Biochemist: The target is the C-terminal peptidase M15A from an uncultured Caudovirales phage: MNLSKHVTKSEFELSPTAIRLGIDNQMNEEQTTKAILLCVNVFEPIRAKIGHPIKINSGFRSAKLNKKIGGSTSSQHCKGEAMDLDLHDKDTFEWIINNVEFDQLIWEFGNNVTADWFHISYKQKGNRKQVLRALKKHGLTMYVPYTPY

The starting nanobody, numbered sequentially along its chain, is: QVQLVESGGGLVQAGGSLRLSCAVSGRTSSIYLMGWFRQAPGKEREFVATIKWRDGSTLYADSVKGRFTISRDTAKNMVFLQMNSLKIEDTALYYCAVALPEGVGGDQRFVNFDYWGQGTQVTVSS

The two are predicted to dock like this:
Amino acid sequence: MNLSKHVTKSEFELSPTAIRLGIDNQMNEEQTTKAILLCVNVFEPIRAKIGHPIKINSGFRSAKLNKKIGGSTSSQHCKGEAMDLDLHDKDTFEWIINNVEFDQLIWEFGNNVTADWFHISYKQKGNRKQVLRALKKHGLTMYVPYTPY
Amino acid sequence: QVQLVESGGGLVQAGGSLRLSCAVSGRTSSIYLMGWFRQAPGKEREFVATIKWRDGSTLYADSVKGRFTISRDTAKNMVFLQMNSLKIEDTALYYCAVALPEGVGGDQRFVNFDYWGQGTQVTVSS
């Protein structure tokens, strides 16, 4: 089943951790509907801009999987609303800010020039267009507003 | 799956050097971090060093900084730990480990590493 032109349901559900631990990581109908909206409205515009395939590092996470990974209990990954993309560069990140409708976009770790990856989410209604940077301080993850410089 | 095989451990006198190697096989195209950890008898496993696979940036435990060097060869899928100026307290079972980029990252000391080797023993004598 395709969620969008370039994303299958199985690809969005794929988790090496879930496979290793024998955790069921399949979306229900409501979650699948949200994932379709995310892929159509967010993934596909980014993919078209970049002009080559983008690896999805993490898409859907069941509650059990999310707990094992150490994710937040309120994670949008658990709703089918978020994905982590194997993208790193500032130009792409800022293009997304200016050209894509999203709920939350996060520059994950890295430095001021390259991110370790991008986290992005989408909601049918009430998109915040929130732009954050994740940092690690004394073993804890902090989220601060993203600044272009 | 990912498999890890450590080698290079052994007995060495204090002040000496050893080089540990870790060969990585299986699905290596998705590695986020590689690391070295160690566990002495009766103690908890502790962080030694990590390296980001993509850009080679490193992090070291304070106790080994300046004495140990982590490096990688992405073409051969290997990670190394050069250990110089060894001390008796460096005696431990040394583990190689891999973390995948599944959405939670940051400080390598507290990241859940997904795959672990069997370990290689390092014994430092006076």

Structural biologist: Every structure and binding effect here is computed, and none is measured.

Biochemist: What do G103Y and G106Y do in the nanobody's CDR3 loop?

Structural biologist: Gly103 grazes the target's Ser58 and Arg61, while Gly106 has no lasting contact. The pair is predicted to weaken binding. Tyr103 rests against target Ile69 and the Tyr106 backbone hydrogen-bonds to target Lys136, but the binder's Glu102 loses its packing on Ile69. The rings may crowd a loop that needs glycine's flexibility.

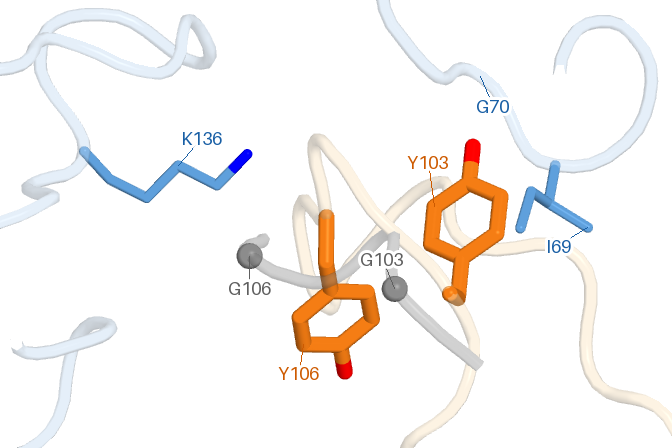
G103Y and G106Y near target Ile69 and Lys136, with the old binder laid onto the new pose, old side chains gray, new ones orange and target residues blue. Here and below, any dashes link polar atoms that lie close in one sampled model; the discussion ignores those that don't recur across predictions.

Biochemist: And L100A with G106D, also in CDR3?

Structural biologist: Leu100 lies against Pro16 in a target helix, and Gly106 is free. This variant is predicted to diminish binding sharply, and no reliable pose emerges. Alanine may be too short to cover the proline, though the new charge could also contribute.

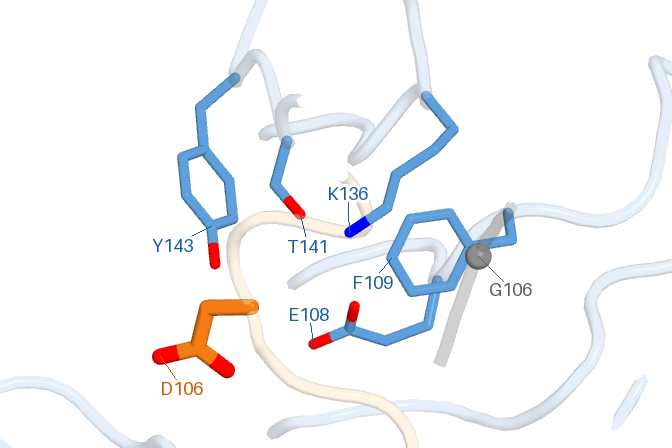
G106D near target Glu108, Phe109 and Lys136, with the variant laid onto the parent's pose.

Biochemist: What about L100P with V104I?

Structural biologist: Leu100 again gives up its place on Pro16, and Val104 only brushes target Ile69 and Trp117. Binding is predicted to weaken greatly, with no dependable pose. Both variants lacking Leu100 fare badly, suggesting that its hydrophobic contact matters, although each includes another edit.

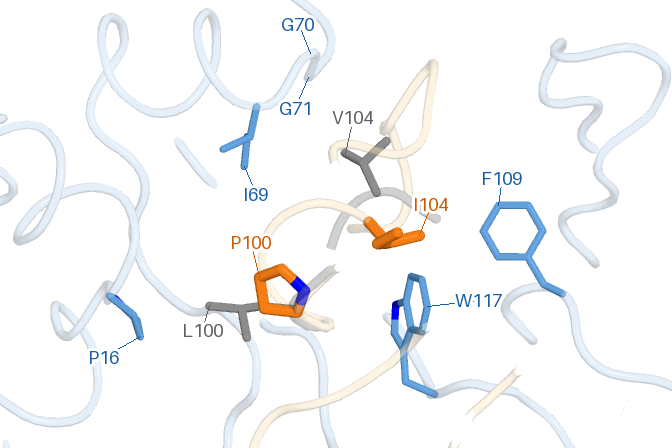
V104I and L100P with target Pro16, Ile69 and Trp117.

Biochemist: Suppose CDR3 takes E102L and D114Y.

Structural biologist: Glu102 hydrogen-bonds to target Ser15 and Thr17, including the Thr17 backbone, and packs against Ser15 and Ile69. Asp114 forms a salt bridge with target Arg20. The edits are predicted to weaken binding severely, leaving the pose uncertain. Leucine's side chain cannot accept hydrogen bonds and tyrosine is uncharged, so polar anchors are probably lost.

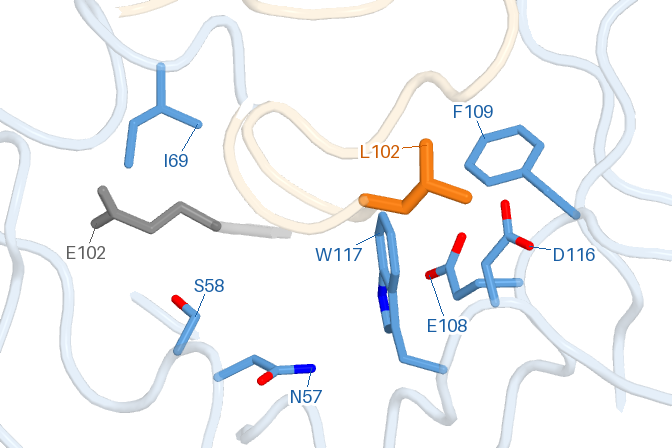
E102L near target Asn57, Ser58 and Ile69, with the variant laid onto the parent's pose.

Biochemist: How do G105F and Q108V fare in the same loop?

Structural biologist: Gly105 skims target Trp117, and Gln108 has no regular partner. Together they are predicted to boost binding, so this variant becomes the parent. The Phe105 backbone hydrogen-bonds to target Lys136 and Thr141, and the Gly106 backbone also reaches Lys136. Val108 stays unengaged. These being backbone bonds, the edits may help by reshaping the loop.

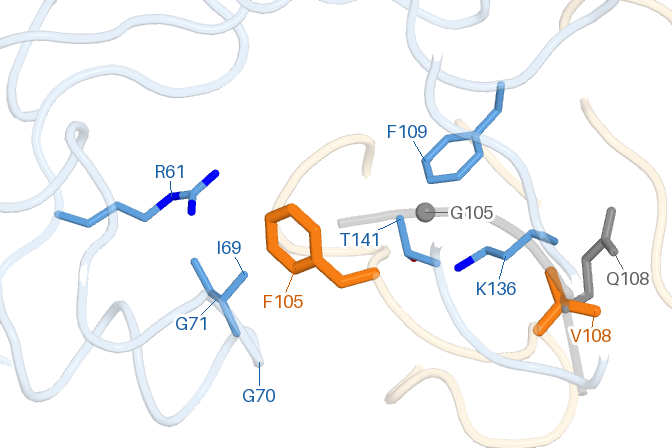
G105F and Q108V with target Phe109, Lys136 and Thr141.

Biochemist: What happens with R54N in CDR2 and F105N?

Structural biologist: Arg54 packs against target His88 and hydrogen-bonds to it, while Phe105 has those backbone bonds to Lys136 and Thr141. The combination is predicted to diminish binding greatly, and the pose becomes unreliable. Asparagine may lack both arginine's reach and whatever support phenylalanine gives the loop.

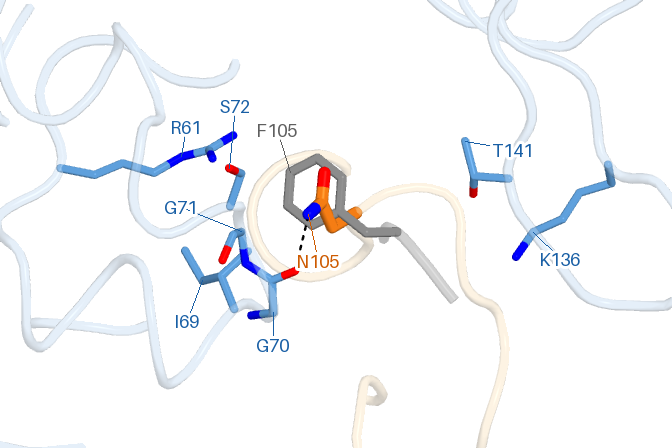
F105N near target Ile69, Lys136 and Thr141.

Biochemist: And the CDR3 edits F110P and F113Y?

Structural biologist: Neither phenylalanine holds a steady contact in the parent. The pair is predicted to strengthen binding, and both edits join G105F and Q108V in the new parent. Pro110 stays off the target, and Tyr113 just grazes its Arg20. Elsewhere, the Gly103 backbone bonds to target Arg61, Val104 settles on Ile69, and Phe105 packs against Lys136. Some contacts lapse, including Glu102 on Ile69 and the Gly106 bond to Lys136. The benefit looks indirect, perhaps from proline stiffening the loop, but neither edit is tested alone.

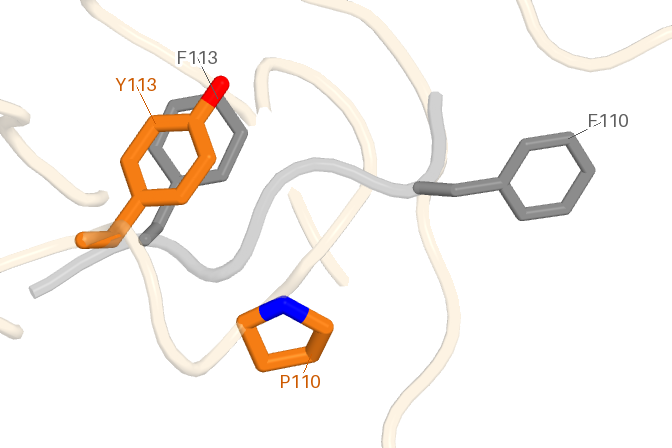
F113Y and F110P, with no target residue close enough to draw.

Biochemist: Where do G103N and F105R lead?

Structural biologist: Gly103 has its backbone bond to Arg61, and Phe105 lies against the target's Phe109 and Lys136. Binding is predicted to weaken. Asn103 only brushes Ile69, which Val104 no longer packs against, while Arg105 meets target Gly70 and hydrogen-bonds to Tyr143. A positive side chain probably suits the spot beside Lys136 less well than a ring.

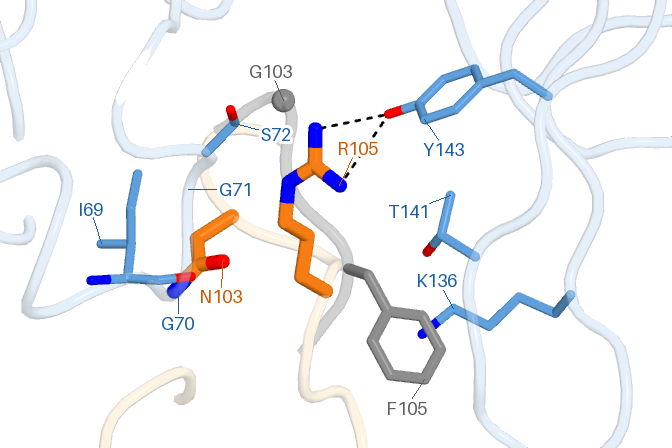
F105R and G103N with target Ile69, Gly70, Lys136 and Tyr143.

Biochemist: What of M34V in CDR1 and V111E in CDR3?

Structural biologist: Met34 has no stable contact, and Val111 bonds to target Arg20 through its backbone. Binding is predicted to stay about the same, and the parent is kept. Val34 remains unengaged and Glu111 preserves the bond, presumably because it needs no particular side chain. The binder's Arg109 loses a hydrogen bond to the target's Ile69 backbone.

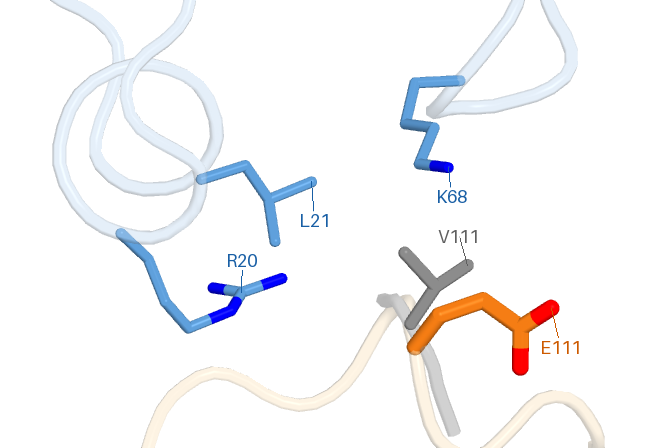
V111E beside target Arg20, Leu21 and Lys68.

Biochemist: How about A99L and N112S in CDR3?

Structural biologist: Ala99 has no steady partner, and Asn112 lightly touches target Arg20 and Ile69. The edits are predicted to leave binding essentially unchanged, so neither is carried forward. Leu99 stays clear of the target and Ser112 grazes Arg20. The Gly103 bond to Arg61 disappears, suggesting that it is dispensable by itself.

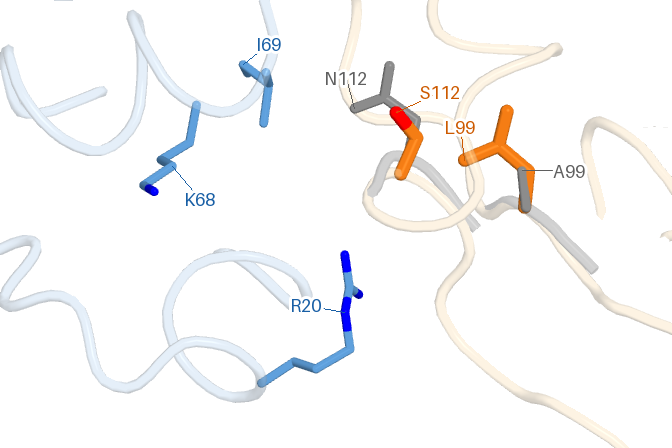
N112S and A99L with target Arg20, Lys68 and Ile69.

Biochemist: What follows from R54P with D107A?

Structural biologist: Arg54 holds target His88, and Asp107 in CDR3 makes a salt bridge with target Lys136. This variant is predicted to diminish binding. Neither replacement keeps a contact, and Gly103, Val104 and Phe105 let go of Arg61, Ile69 and Lys136 respectively. Removing the charge pair may loosen that stretch, though the lost His88 contact could matter too.

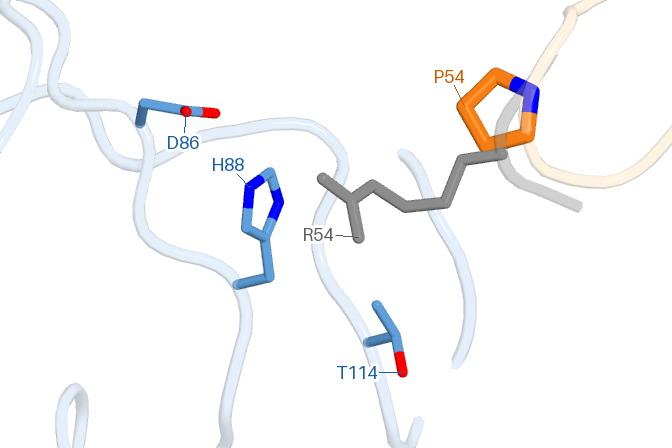
R54P near target Asp86, His88 and Thr114.

Biochemist: And R109A with Y113D?

Structural biologist: The binder's Arg109 hydrogen-bonds to the backbone of target Lys68 and Ile69, while Tyr113 skims Arg20. Binding is predicted to weaken sharply, and the nanobody shifts position. Asp113 gains a salt bridge with Lys68 and a backbone bond to Arg20, but Ala109 is unengaged, and Gly103 and Val111 lose their backbone bonds. Arginine suits the exposed carbonyls at a helix end, so it may help fix the pose.

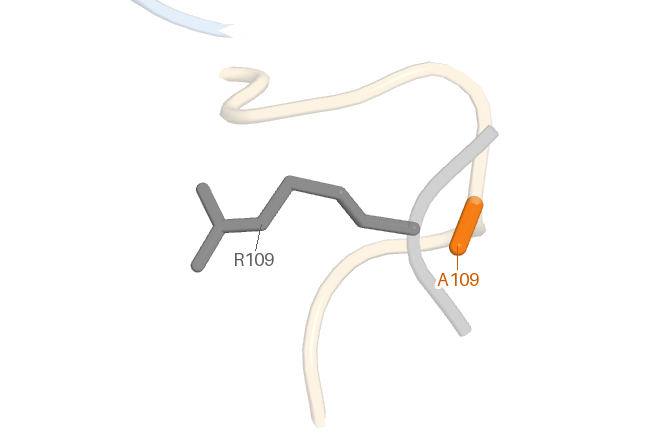
R109A, with the old binder laid onto the new pose and no target residue near enough to draw.

Biochemist: What if R54H accompanies E102L?

Structural biologist: Arg54 sits on target His88, and Glu102 bonds to Ser15 and Thr17. The pair is predicted to diminish binding heavily, with no trustworthy pose. E102L has this result with different partners, which points to a need for the carboxylate, though the histidine may share responsibility.

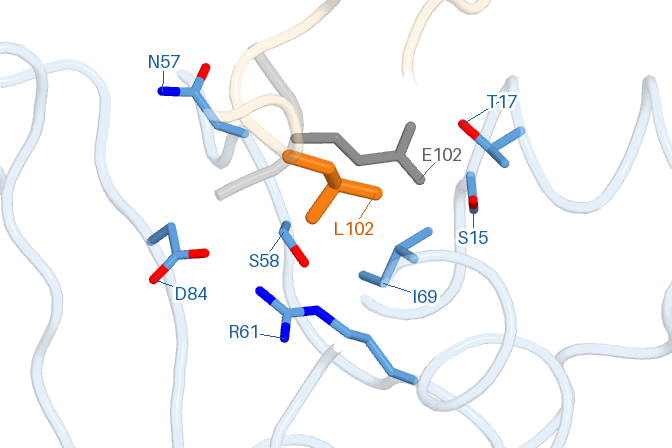
E102L near target Ser15, Thr17 and Arg61.

Biochemist: How do G103A and F105L compare with the parent?

Structural biologist: They replace the glycine bonded to Arg61 and the ring on target Phe109 and Lys136. They are predicted to weaken binding. Ala103 brushes target Trp117, and Leu105 packs on Thr141 instead. Being hydrophobic may not suffice at 105, or even a methyl group may disturb 103.

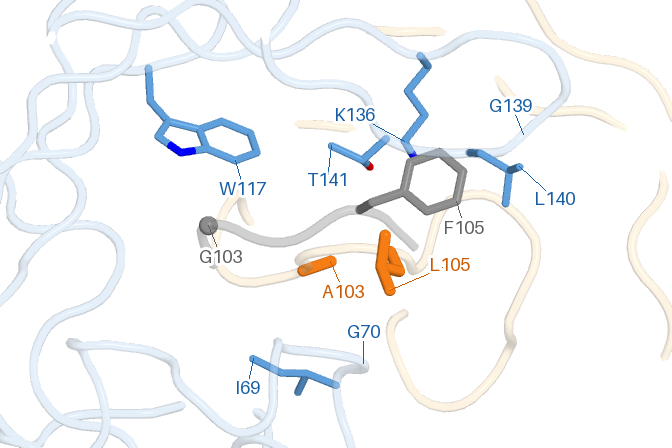
F105L and G103A with target Trp117, Lys136 and Thr141.

Biochemist: What about P101H and Y113W in CDR3?

Structural biologist: Pro101 rests on target Asn57, and Tyr113 grazes Arg20. Binding is predicted to diminish greatly. His101 touches Asn57, Ser58, Asp84 and Trp117, the Trp113 backbone bonds to Arg20, and Val111 meets target Leu21. Yet Gly103, Val104 and Phe105 lose Arg61, Ile69 and Lys136. The larger side chains may make their contacts by displacing the rest of the loop.

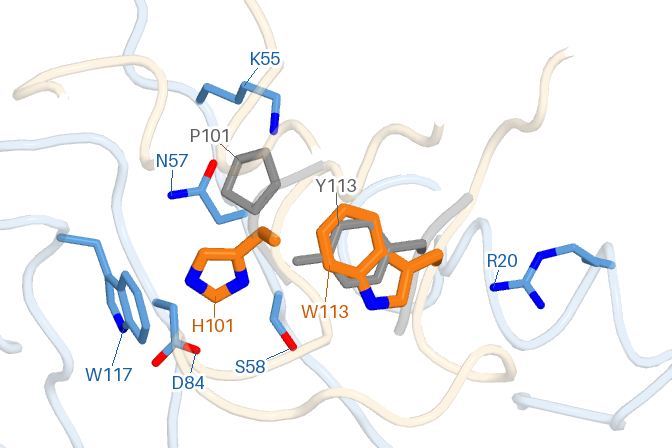
P101H and Y113W with target Arg20, Asn57, Asp84 and Trp117.

Biochemist: And Y113P with D114Y?

Structural biologist: Both old residues face target Arg20, Tyr113 loosely and Asp114 through its salt bridge. The edits are predicted to weaken binding. Pro113 skims Thr17 and Arg20, and Tyr114 only brushes Arg20. The binder's Tyr115 packs on Arg20 and Phe105 trades Lys136 for Trp117, while bonds from Gly103 to Arg61 and Arg109 to Lys68 vanish. Packing probably cannot replace the charge pair.

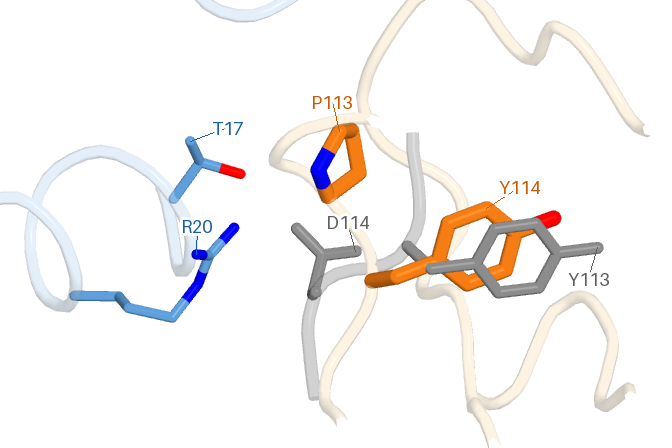
D114Y and Y113P by target Thr17 and Arg20, with the old binder laid onto the new pose.

Biochemist: What do G103P and F105A do?

Structural biologist: In the parent, Gly103 bonds to Arg61 and Phe105 covers target Phe109 and Lys136. This variant is predicted to diminish binding steeply. Pro103 lies against target Ser58, Asp84 and Trp117, while Ala105 holds nothing. Proline likely constrains the loop unfavorably, and alanine seems too small to stand in for the ring.

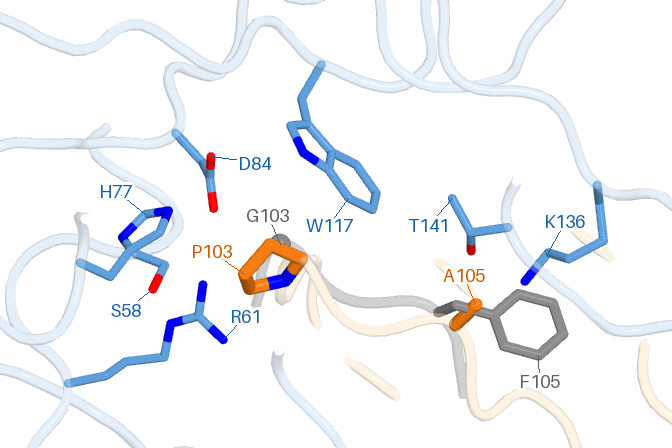
G103P and F105A with target Ser58, Asp84, Trp117 and Lys136.

Biochemist: How does R54H fare with V111L?

Structural biologist: Arg54 engages target His88, and the Val111 backbone bonds to Arg20. Binding is predicted to weaken greatly. His54 merely grazes target Thr114 and Asp116, Leu111 brushes Arg20 and Lys68 without the bond, and Gly103 loses Arg61. Since glutamate is tolerated at 111 and every variant lacking Arg54 fares worse, the lost arginine is the likelier cause.

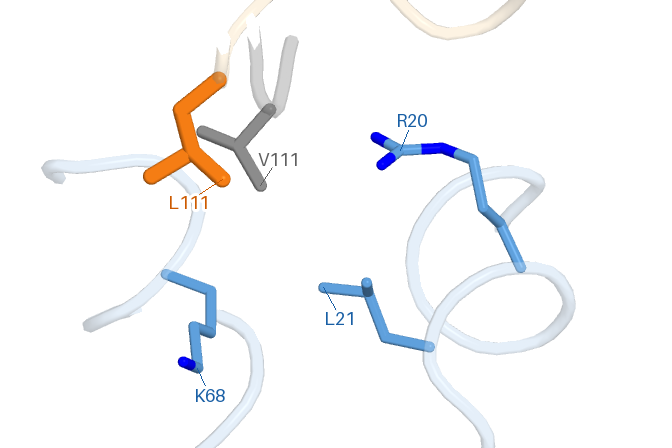
V111L beside target Arg20, Leu21 and Lys68.

Biochemist: Which design comes out best overall?

Structural biologist: The parent carrying G105F, Q108V, F110P and F113Y is predicted to strengthen binding greatly over the start, with moderate confidence in its interface. Its sequence is: QVQLVESGGGLVQAGGSLRLSCAVSGRTSSIYLMGWFRQAPGKEREFVATIKWRDGSTLYADSVKGRFTISRDTAKNMVFLQMNSLKIEDTALYYCAVALPEGVFGDVRPVNYDYWGQGTQVTVSS

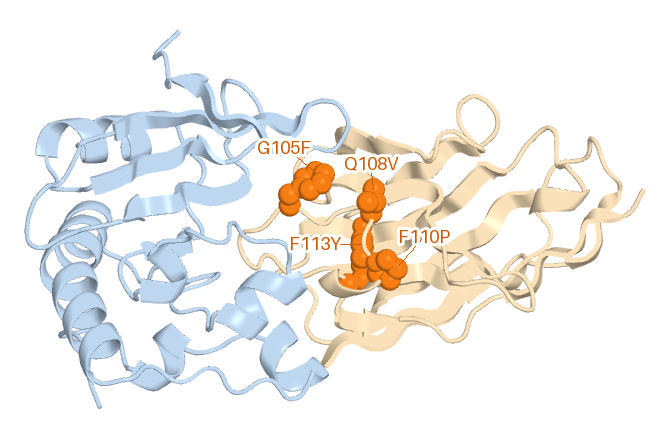
The final complex, with the target pale blue, the binder pale orange and side chains that differ from the start as orange spheres.

Biochemist: So what does this target want from a binder?

Structural biologist: The predictions favor a CDR3 with hydrophobic Leu100 on target Pro16, compact Pro101 on Asn57, glycine at 103, Val104 on Ile69, and aromatic Phe105 against Phe109 and Lys136. They favor well-matched polar groups around these: Glu102 for target Ser15 and Thr17, Asp107 for Lys136, Asp114 for Arg20, and Arg109 for the Lys68 and Ile69 backbone. Outside CDR3, long Arg54 reaches target His88. The binder's Tyr32 and Lys52 both hold target Asp116, though neither is varied.

Pro110 and Tyr113 appear to support the loop indirectly, while binder positions 34, 99 and 112 tolerate the replacements tried. Because the edits come in pairs, each assignment is an inference. The predictions argue against adding a side chain at 103, shrinking Leu100, removing the ring at 105, or giving up the charged anchors, even where the replacement makes new contacts.